User: How does a small protein grip a site made largely of leucines, aromatic rings and small alanines, with a few arginines among them?

Model: It has to cover oily surface with side chains of matching shape, without stranding polar groups away from water. Here that surface belongs to an HTH arsR-type domain-containing protein from Anaerolineae, and the binder is an 81-residue helical minibinder. All structures and shifts in binding are computed predictions, with no measurement to confirm them.

User: Here is the target: MPGDLFGRTKDLTKCFKALSDIARLRIVAELAANAELNVSELVDALKVSQPLISWHLRRLEKVGLVEVRREGRQAYCSLNWGRLRRYLQDFTEVLGEAG

And the starting binder: MSKKKKKAVKEVERLFVLVAVLGALMMPEDELEDYVEEMAELIGIDPEILKNKLEELKKGKKSPMEVFEELLEEIEEKEEQ

In silico complex, binder last:
């Protein structure tokens, strides 16, 4: 099982690691509840500094869970629902195999 | 809350439950406890319920899929209220 998880689901492992952080879970939850937020709004919601929010967003963006649309100095963040649903399906399949 | 917003939140909550089940299998114990507390808050269930389900998984009393399905039932029951 563990060898199959890593060897066949490397992208899932990266996604799992990206979600293994409380601040990143809160970011994803905020974006689920509020379709699109800019960085300032995430700072206000999480009470975490802007540089730290930007760092977390980069990690979520790297695994494709968050999309960032830049307009001037502002960055607007939203969830990539197609990728999120694919991860959801793939994680569920892995759990069925682990059982 | 609109139907679209409820669906969006439910999909993220399902992802979070999956991540919590995987976390119980893969995360160090000292990291898991705080993570489970925050996760329970985000998905809106009693932290003790989440902790107990994950312990059943870690002790081998239930499969990962059984725990996943039971946690989804807990979330569904909470949202009906």
């Amino acid at each position: 099982m563990p060898g199959d998880l890593f060897g066949r689901t490397k992208d899932l492992t990266k996604c799992f690691k990206a979600l293994s952080d409380i601040a990143r879970l809160r970011i994803v939850a905020e974006l689920a509840a509020n379709a699109e937020l800019n960085v300032s709004e995430l700072v206000d919601a999480l009470k975490v500094s802007q540089p730290l929010i930007s760092w977390h967003l980069r990690r979520l963006e790297k695994v494709g869970l968050v999309e960032v649309r830049r307009e001037g100095r502002q960055a607007y963040c939203s969830l990539n629902w197609g990728r999120l649903r694919r991860y959801l399906q793939d994680f569920t399949e892995v759990l069925g195999e682990a059982g | 809350m609109s139907k679209k917003k409820k669906k969006a939140v439910k999909e993220v909550e399902r992802l979070f439950v999956l991540v919590a089940v995987l976390g119980a299998l893969m995360m160090p114990e000292d990291e898991l406890e705080d993570y489970v507390e925050e996760m329970a808050e985000l998905i809106g269930i009693d932290p003790e319920i989440l902790k107990n389900k994950l312990e059943e998984l870690k002790k081998g009393k239930k499969s990962p899929m059984e725990v996943f399905e039971e946690l989804l039932e807990e979330i569904e029951e909470k949202e009906e209220q």

What does A8V+E11I+M27Q do to the binder?

Model: This mutant underperforms the start in silico. In helix 1, V8 adds target A32 to its contact with W81, but I11 gives up a salt bridge to target R85. Loop residue 27 leaves target F16, and binder Y35 loses its hydrogen bond to the target L19 backbone. No single substitution can be blamed, and the start remains the working design.

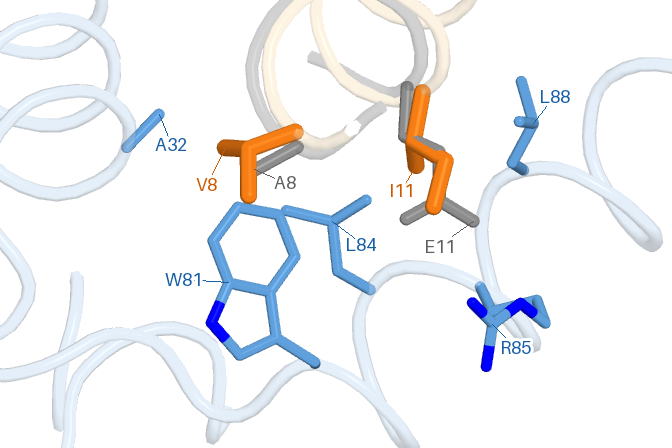
E11I and A8V near target A32, W81 and R85, with old side chains gray, new ones orange and target residues blue. Each close-up shows one of several predicted models, with close polar atoms joined by dashes; the text follows the consensus of the predictions, so the two can differ.

User: And K5Y, early in helix 1?

Model: It underperforms in silico. The ring still touches target A33, but lysine's hydrogen bond to that backbone disappears, which may be the cost.

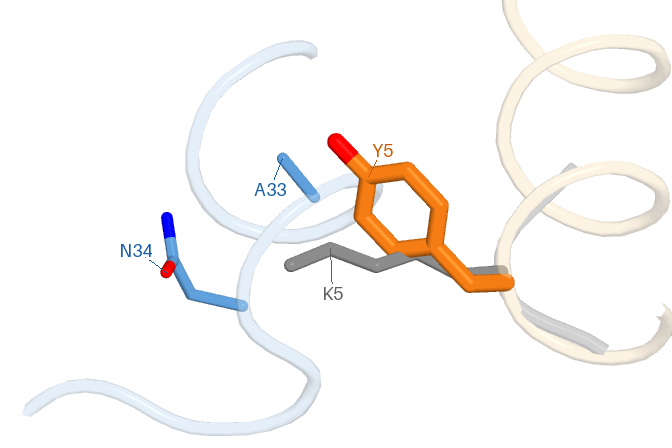
K5Y beside target A33 and N34.

User: What about A8G+R14L+D34G?

Model: Together they outperform the start in silico and become the working design. G8 only grazes target W81, L14 keeps arginine's contact with target L88, and G34 in helix 2 drops a faint contact with target I22. Binder L15 gains target L88, binder L22 gains target F6, and the bond to target A33 passes from binder K5 to K6. Leucine plausibly suits its oily neighbor better than arginine, but the credit is shared.

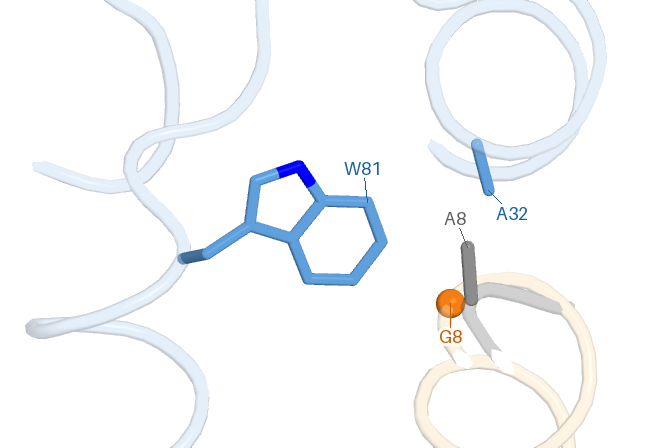
A8G beside target A32 and W81.

User: How does V9F+L15I+F68I fare?

Model: It underperforms severely in silico, with no reliable binding arrangement. Binder V9 had rested on target A32 and A33, binder L15 on target L19, L84, L88 and F91, and F68 in helix 4 on target L95. A bulkier ring, a shifted branch or a lost ring could each spoil the fit.

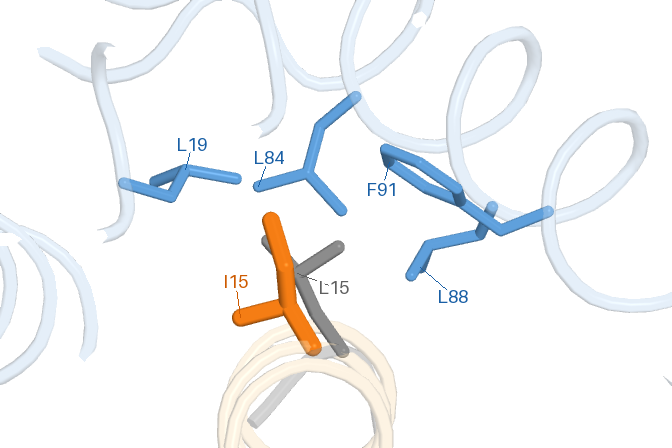
L15I among target L19, L84, L88 and F91.

User: What happens with L18Y in helix 1?

Model: The mutant underperforms in silico. Tyrosine keeps leucine's contacts with target L88, F91 and L95 and adds a hydrogen bond to target T92. However, binder V21 and L22 both lose target L95, suggesting that the ring disturbs neighboring packing.

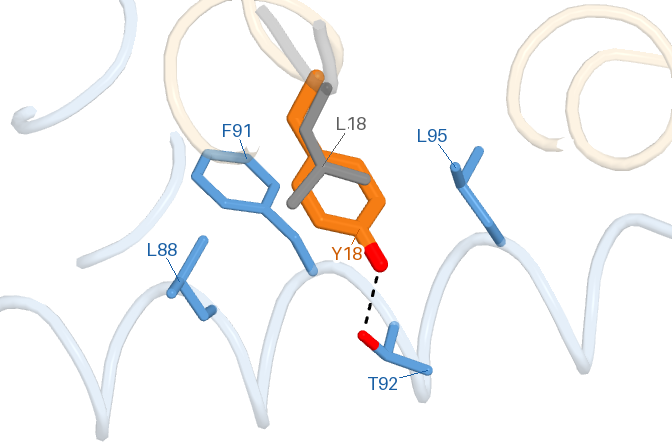
L18Y with target L88, F91, T92 and L95.

User: And L18M?

Model: Methionine also underperforms in silico. It loses target L88, and the same binder neighbors lose target L95. Leucine's shape seems to matter beyond being hydrophobic.

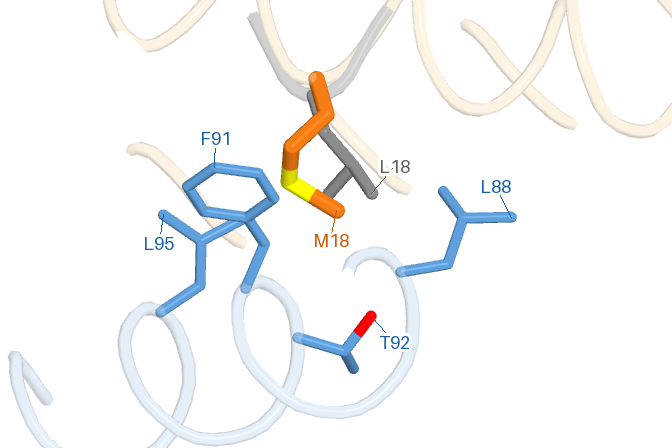
L18M with target L88, F91, T92 and L95.

User: What does V19T do next door?

Model: In silico, it underperforms the working design. Valine touches target F16 and L19, while threonine keeps only F16. The two are similar in shape, so a hydroxyl in oily surroundings is the likely penalty.

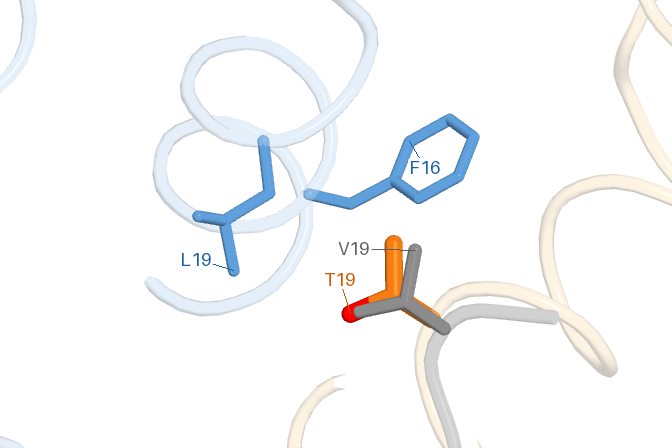
V19T beside target F16 and L19.

User: What about V9L+E11R+L25T, all in helix 1?

Model: This mutant underperforms heavily in silico, and its placement is uncertain. It enlarges the residue facing target A32 and A33, turns the partner of target R85 positive, and makes the contact with target L5 more polar. Crowding, repulsion and lost packing are all possible causes.

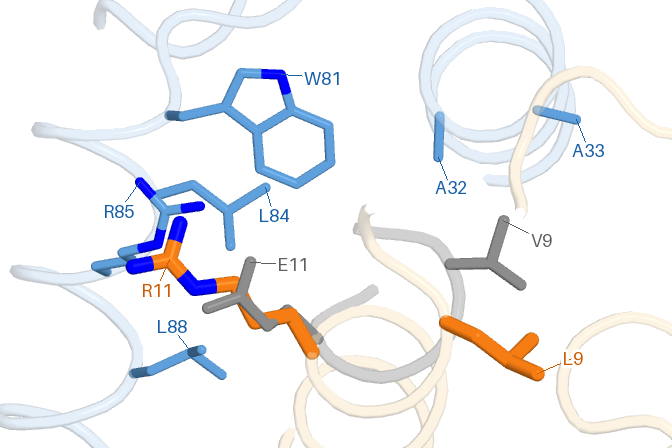
E11R and V9L laid onto the earlier design's pose, near target A32, A33 and R85.

User: And V19M+Y35L+L42A?

Model: It underperforms by a wide margin in silico, again without a trustworthy complex. Besides changing the valine against target F16 and L19, it shrinks two residues in helix 2. Y35 had bonded to the target L19 backbone, which a leucine side chain cannot do, and L42 had covered target L25 and R26. Their separate effects are unknown.

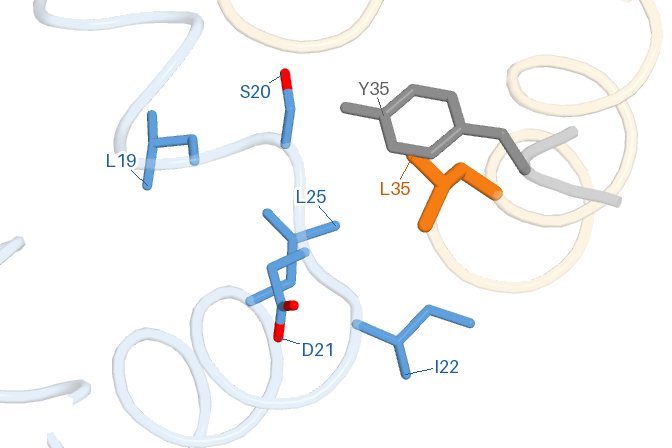
Y35L near target L19, S20, I22 and L25.

User: How does L22Y in helix 1 compare?

Model: It underperforms in silico. Tyrosine gains a hydrogen bond to target T13 and keeps target F16 and F91, but gives up target F6 and L95. The polar contact apparently cannot repay the lost hydrophobic ones.

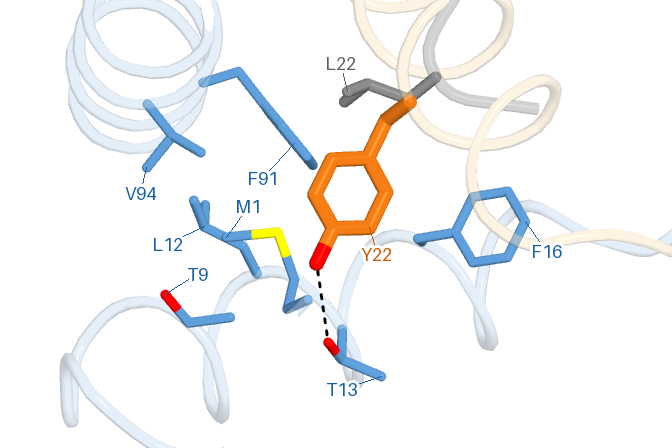
L22Y near target T13, F16 and F91.

User: What about E11L alone?

Model: It ties with the working design in silico and is not kept. The salt bridge to target R85 gives way to packing on target W81 and L88, so the bridge appears replaceable.

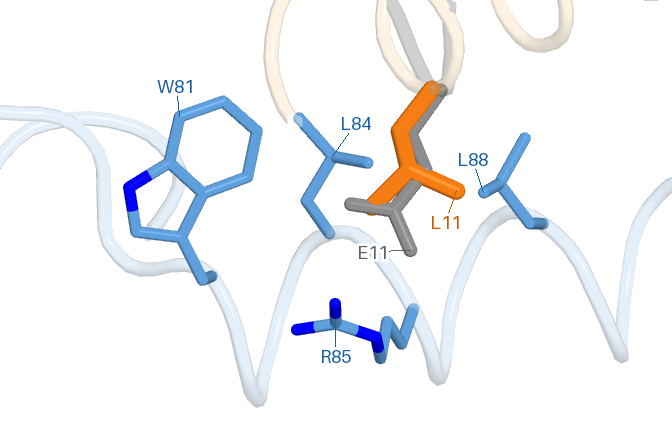
E11L near target W81, R85 and L88.

User: And P64D in helix 4?

Model: Aspartate underperforms drastically in silico. Proline lies against target L95, A98 and G99, whereas aspartate keeps only L95, and binder V21 loses that leucine. A charge probably suits this nonpolar patch poorly.

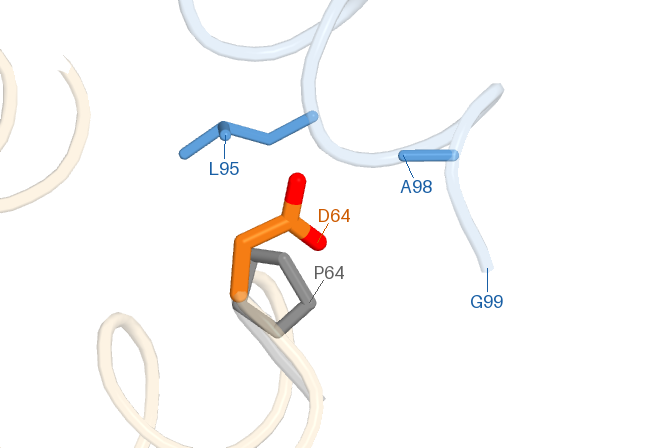
P64D beside target L95, A98 and G99.

User: What does E38N do in helix 2?

Model: The two designs are about level in silico, so glutamate stays. Asparagine retains the contact with target I22 and adds a hydrogen bond to target R26, without evident benefit.

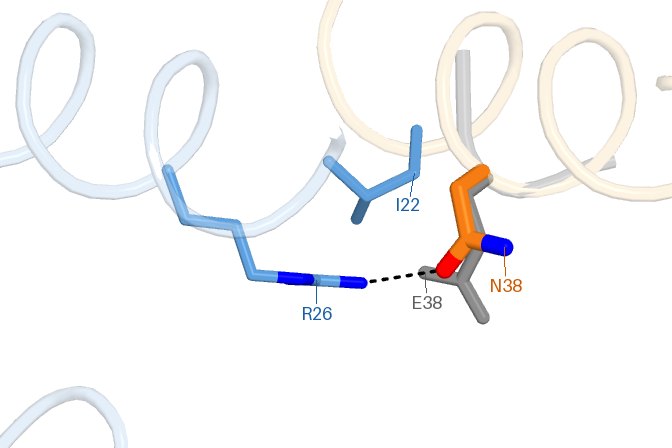
E38N beside target I22 and R26.

User: What about G8E?

Model: It outperforms the working design in silico and replaces it. Glutamate rests against target W81, which glycine only brushed, and binder E11 gains target L88, although binder K6 and V9 lose their contacts around target A33. The longer side chain may cover the ring while leaving its charge in water, and glutamate generally favors a helix more than glycine does.

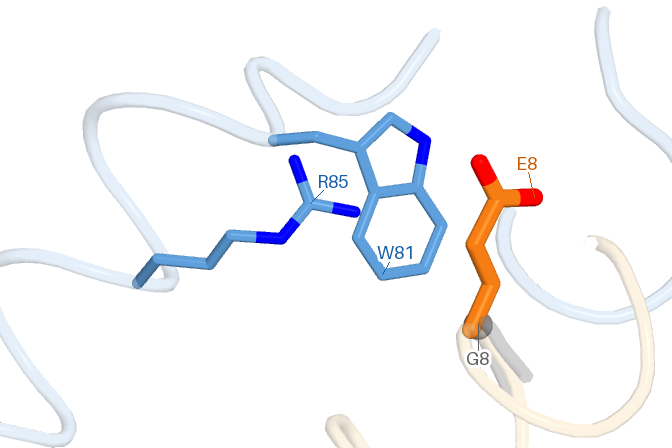
G8E near target W81 and R85.

User: And E38F?

Model: Phenylalanine underperforms in silico. It reaches target L25 as well as I22, but binder Y35 loses target S20, I22 and its bond to the L19 backbone. The new ring may displace that tyrosine.

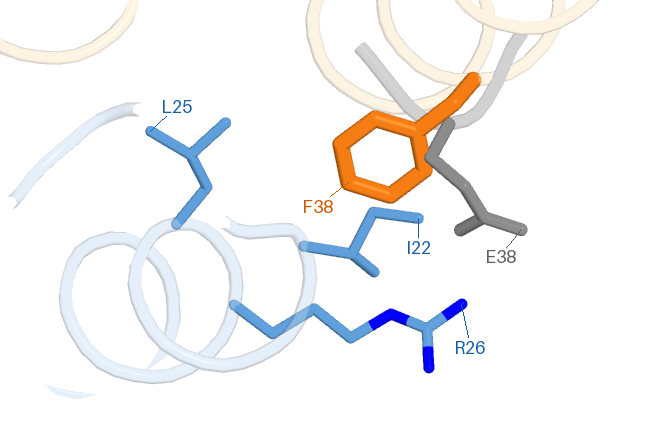
E38F with target I22, L25 and R26.

User: How does L42I fare?

Model: It underperforms in silico. Both isomers touch target L25 and R26, so the contacts do not explain the difference.

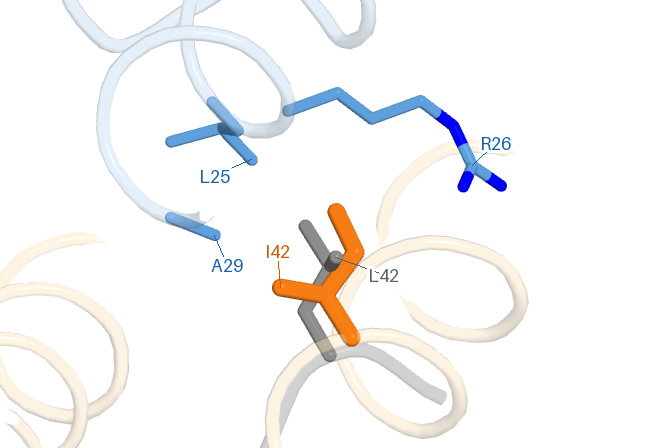
L42I near target L25, R26 and A29.

User: What about M39I, also in helix 2?

Model: This mutant outperforms in silico and becomes the working design. Isoleucine touches target L25, as methionine did, but the surroundings shift. Binder L18 gains target L95, binder E38 gains target R26, and binder Y35 trades target I22 for L19. The stiffer side chain may help seat the helices.

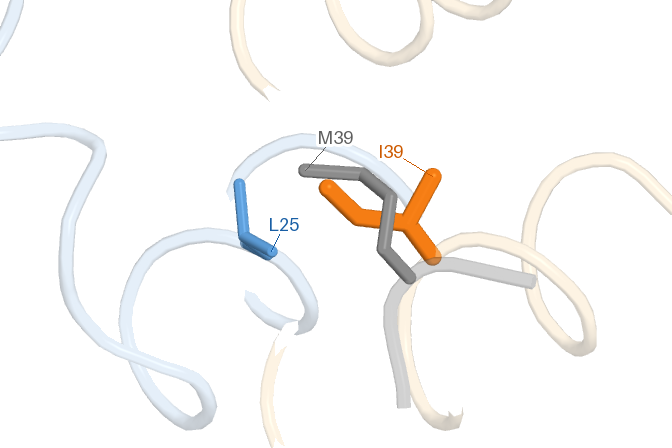
M39I beside target L25.

User: And E13A+G23A+M27L?

Model: The combination underperforms sharply in silico. Binder position 13 has no lasting target contact either way. A23 in helix 1 now presses on target F16, L27 loses methionine's faint touch there, and binder P64 loses target A98. Crowding by the added methyl is conceivable, but these small changes do not readily explain so large a drop.

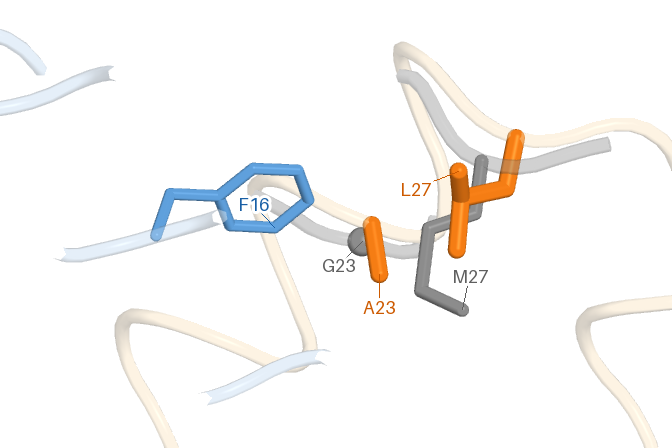
G23A and M27L near target F16.

User: Which design comes out best overall?

Model: The one carrying A8E+R14L+D34G+M39I, which greatly outperforms the start in silico and has a confidently predicted interface.

Its sequence is: MSKKKKKEVKEVELLFVLVAVLGALMMPEDELEGYVEEIAELIGIDPEILKNKLEELKKGKKSPMEVFEELLEEIEEKEEQ

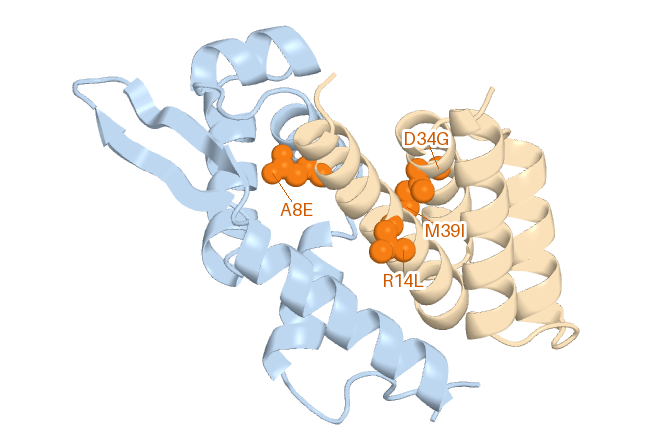
The final complex, with the target pale blue, the binder pale orange and side chains that differ from the start as orange spheres.

User: So what does this target want from a binder?

Model: The predictions favor a closely fitted hydrophobic stripe along binder helix 1. V12 and F16 cover the area around target V28, while L15, L18, V19 and L22 meet target F16, L19, L88, F91 and L95. Leucine is preferred at binder positions 18 and 22, and valine over threonine at 19.

In helix 2, they favor I39 and L42 against target L25, with Y35 bonded to the target L19 backbone. In helix 4, P64 supplies a compact nonpolar contact near target A98, while F68 meets target L95. The edges accept polar side chains: glutamate at binder position 8, glutamate or leucine at 11, and glutamate or asparagine at 38.

The predictions disfavor aromatic rings at binder positions 5, 18, 22 and 38, aspartate at 64, and hydrogen bonds gained at the expense of hydrophobic packing.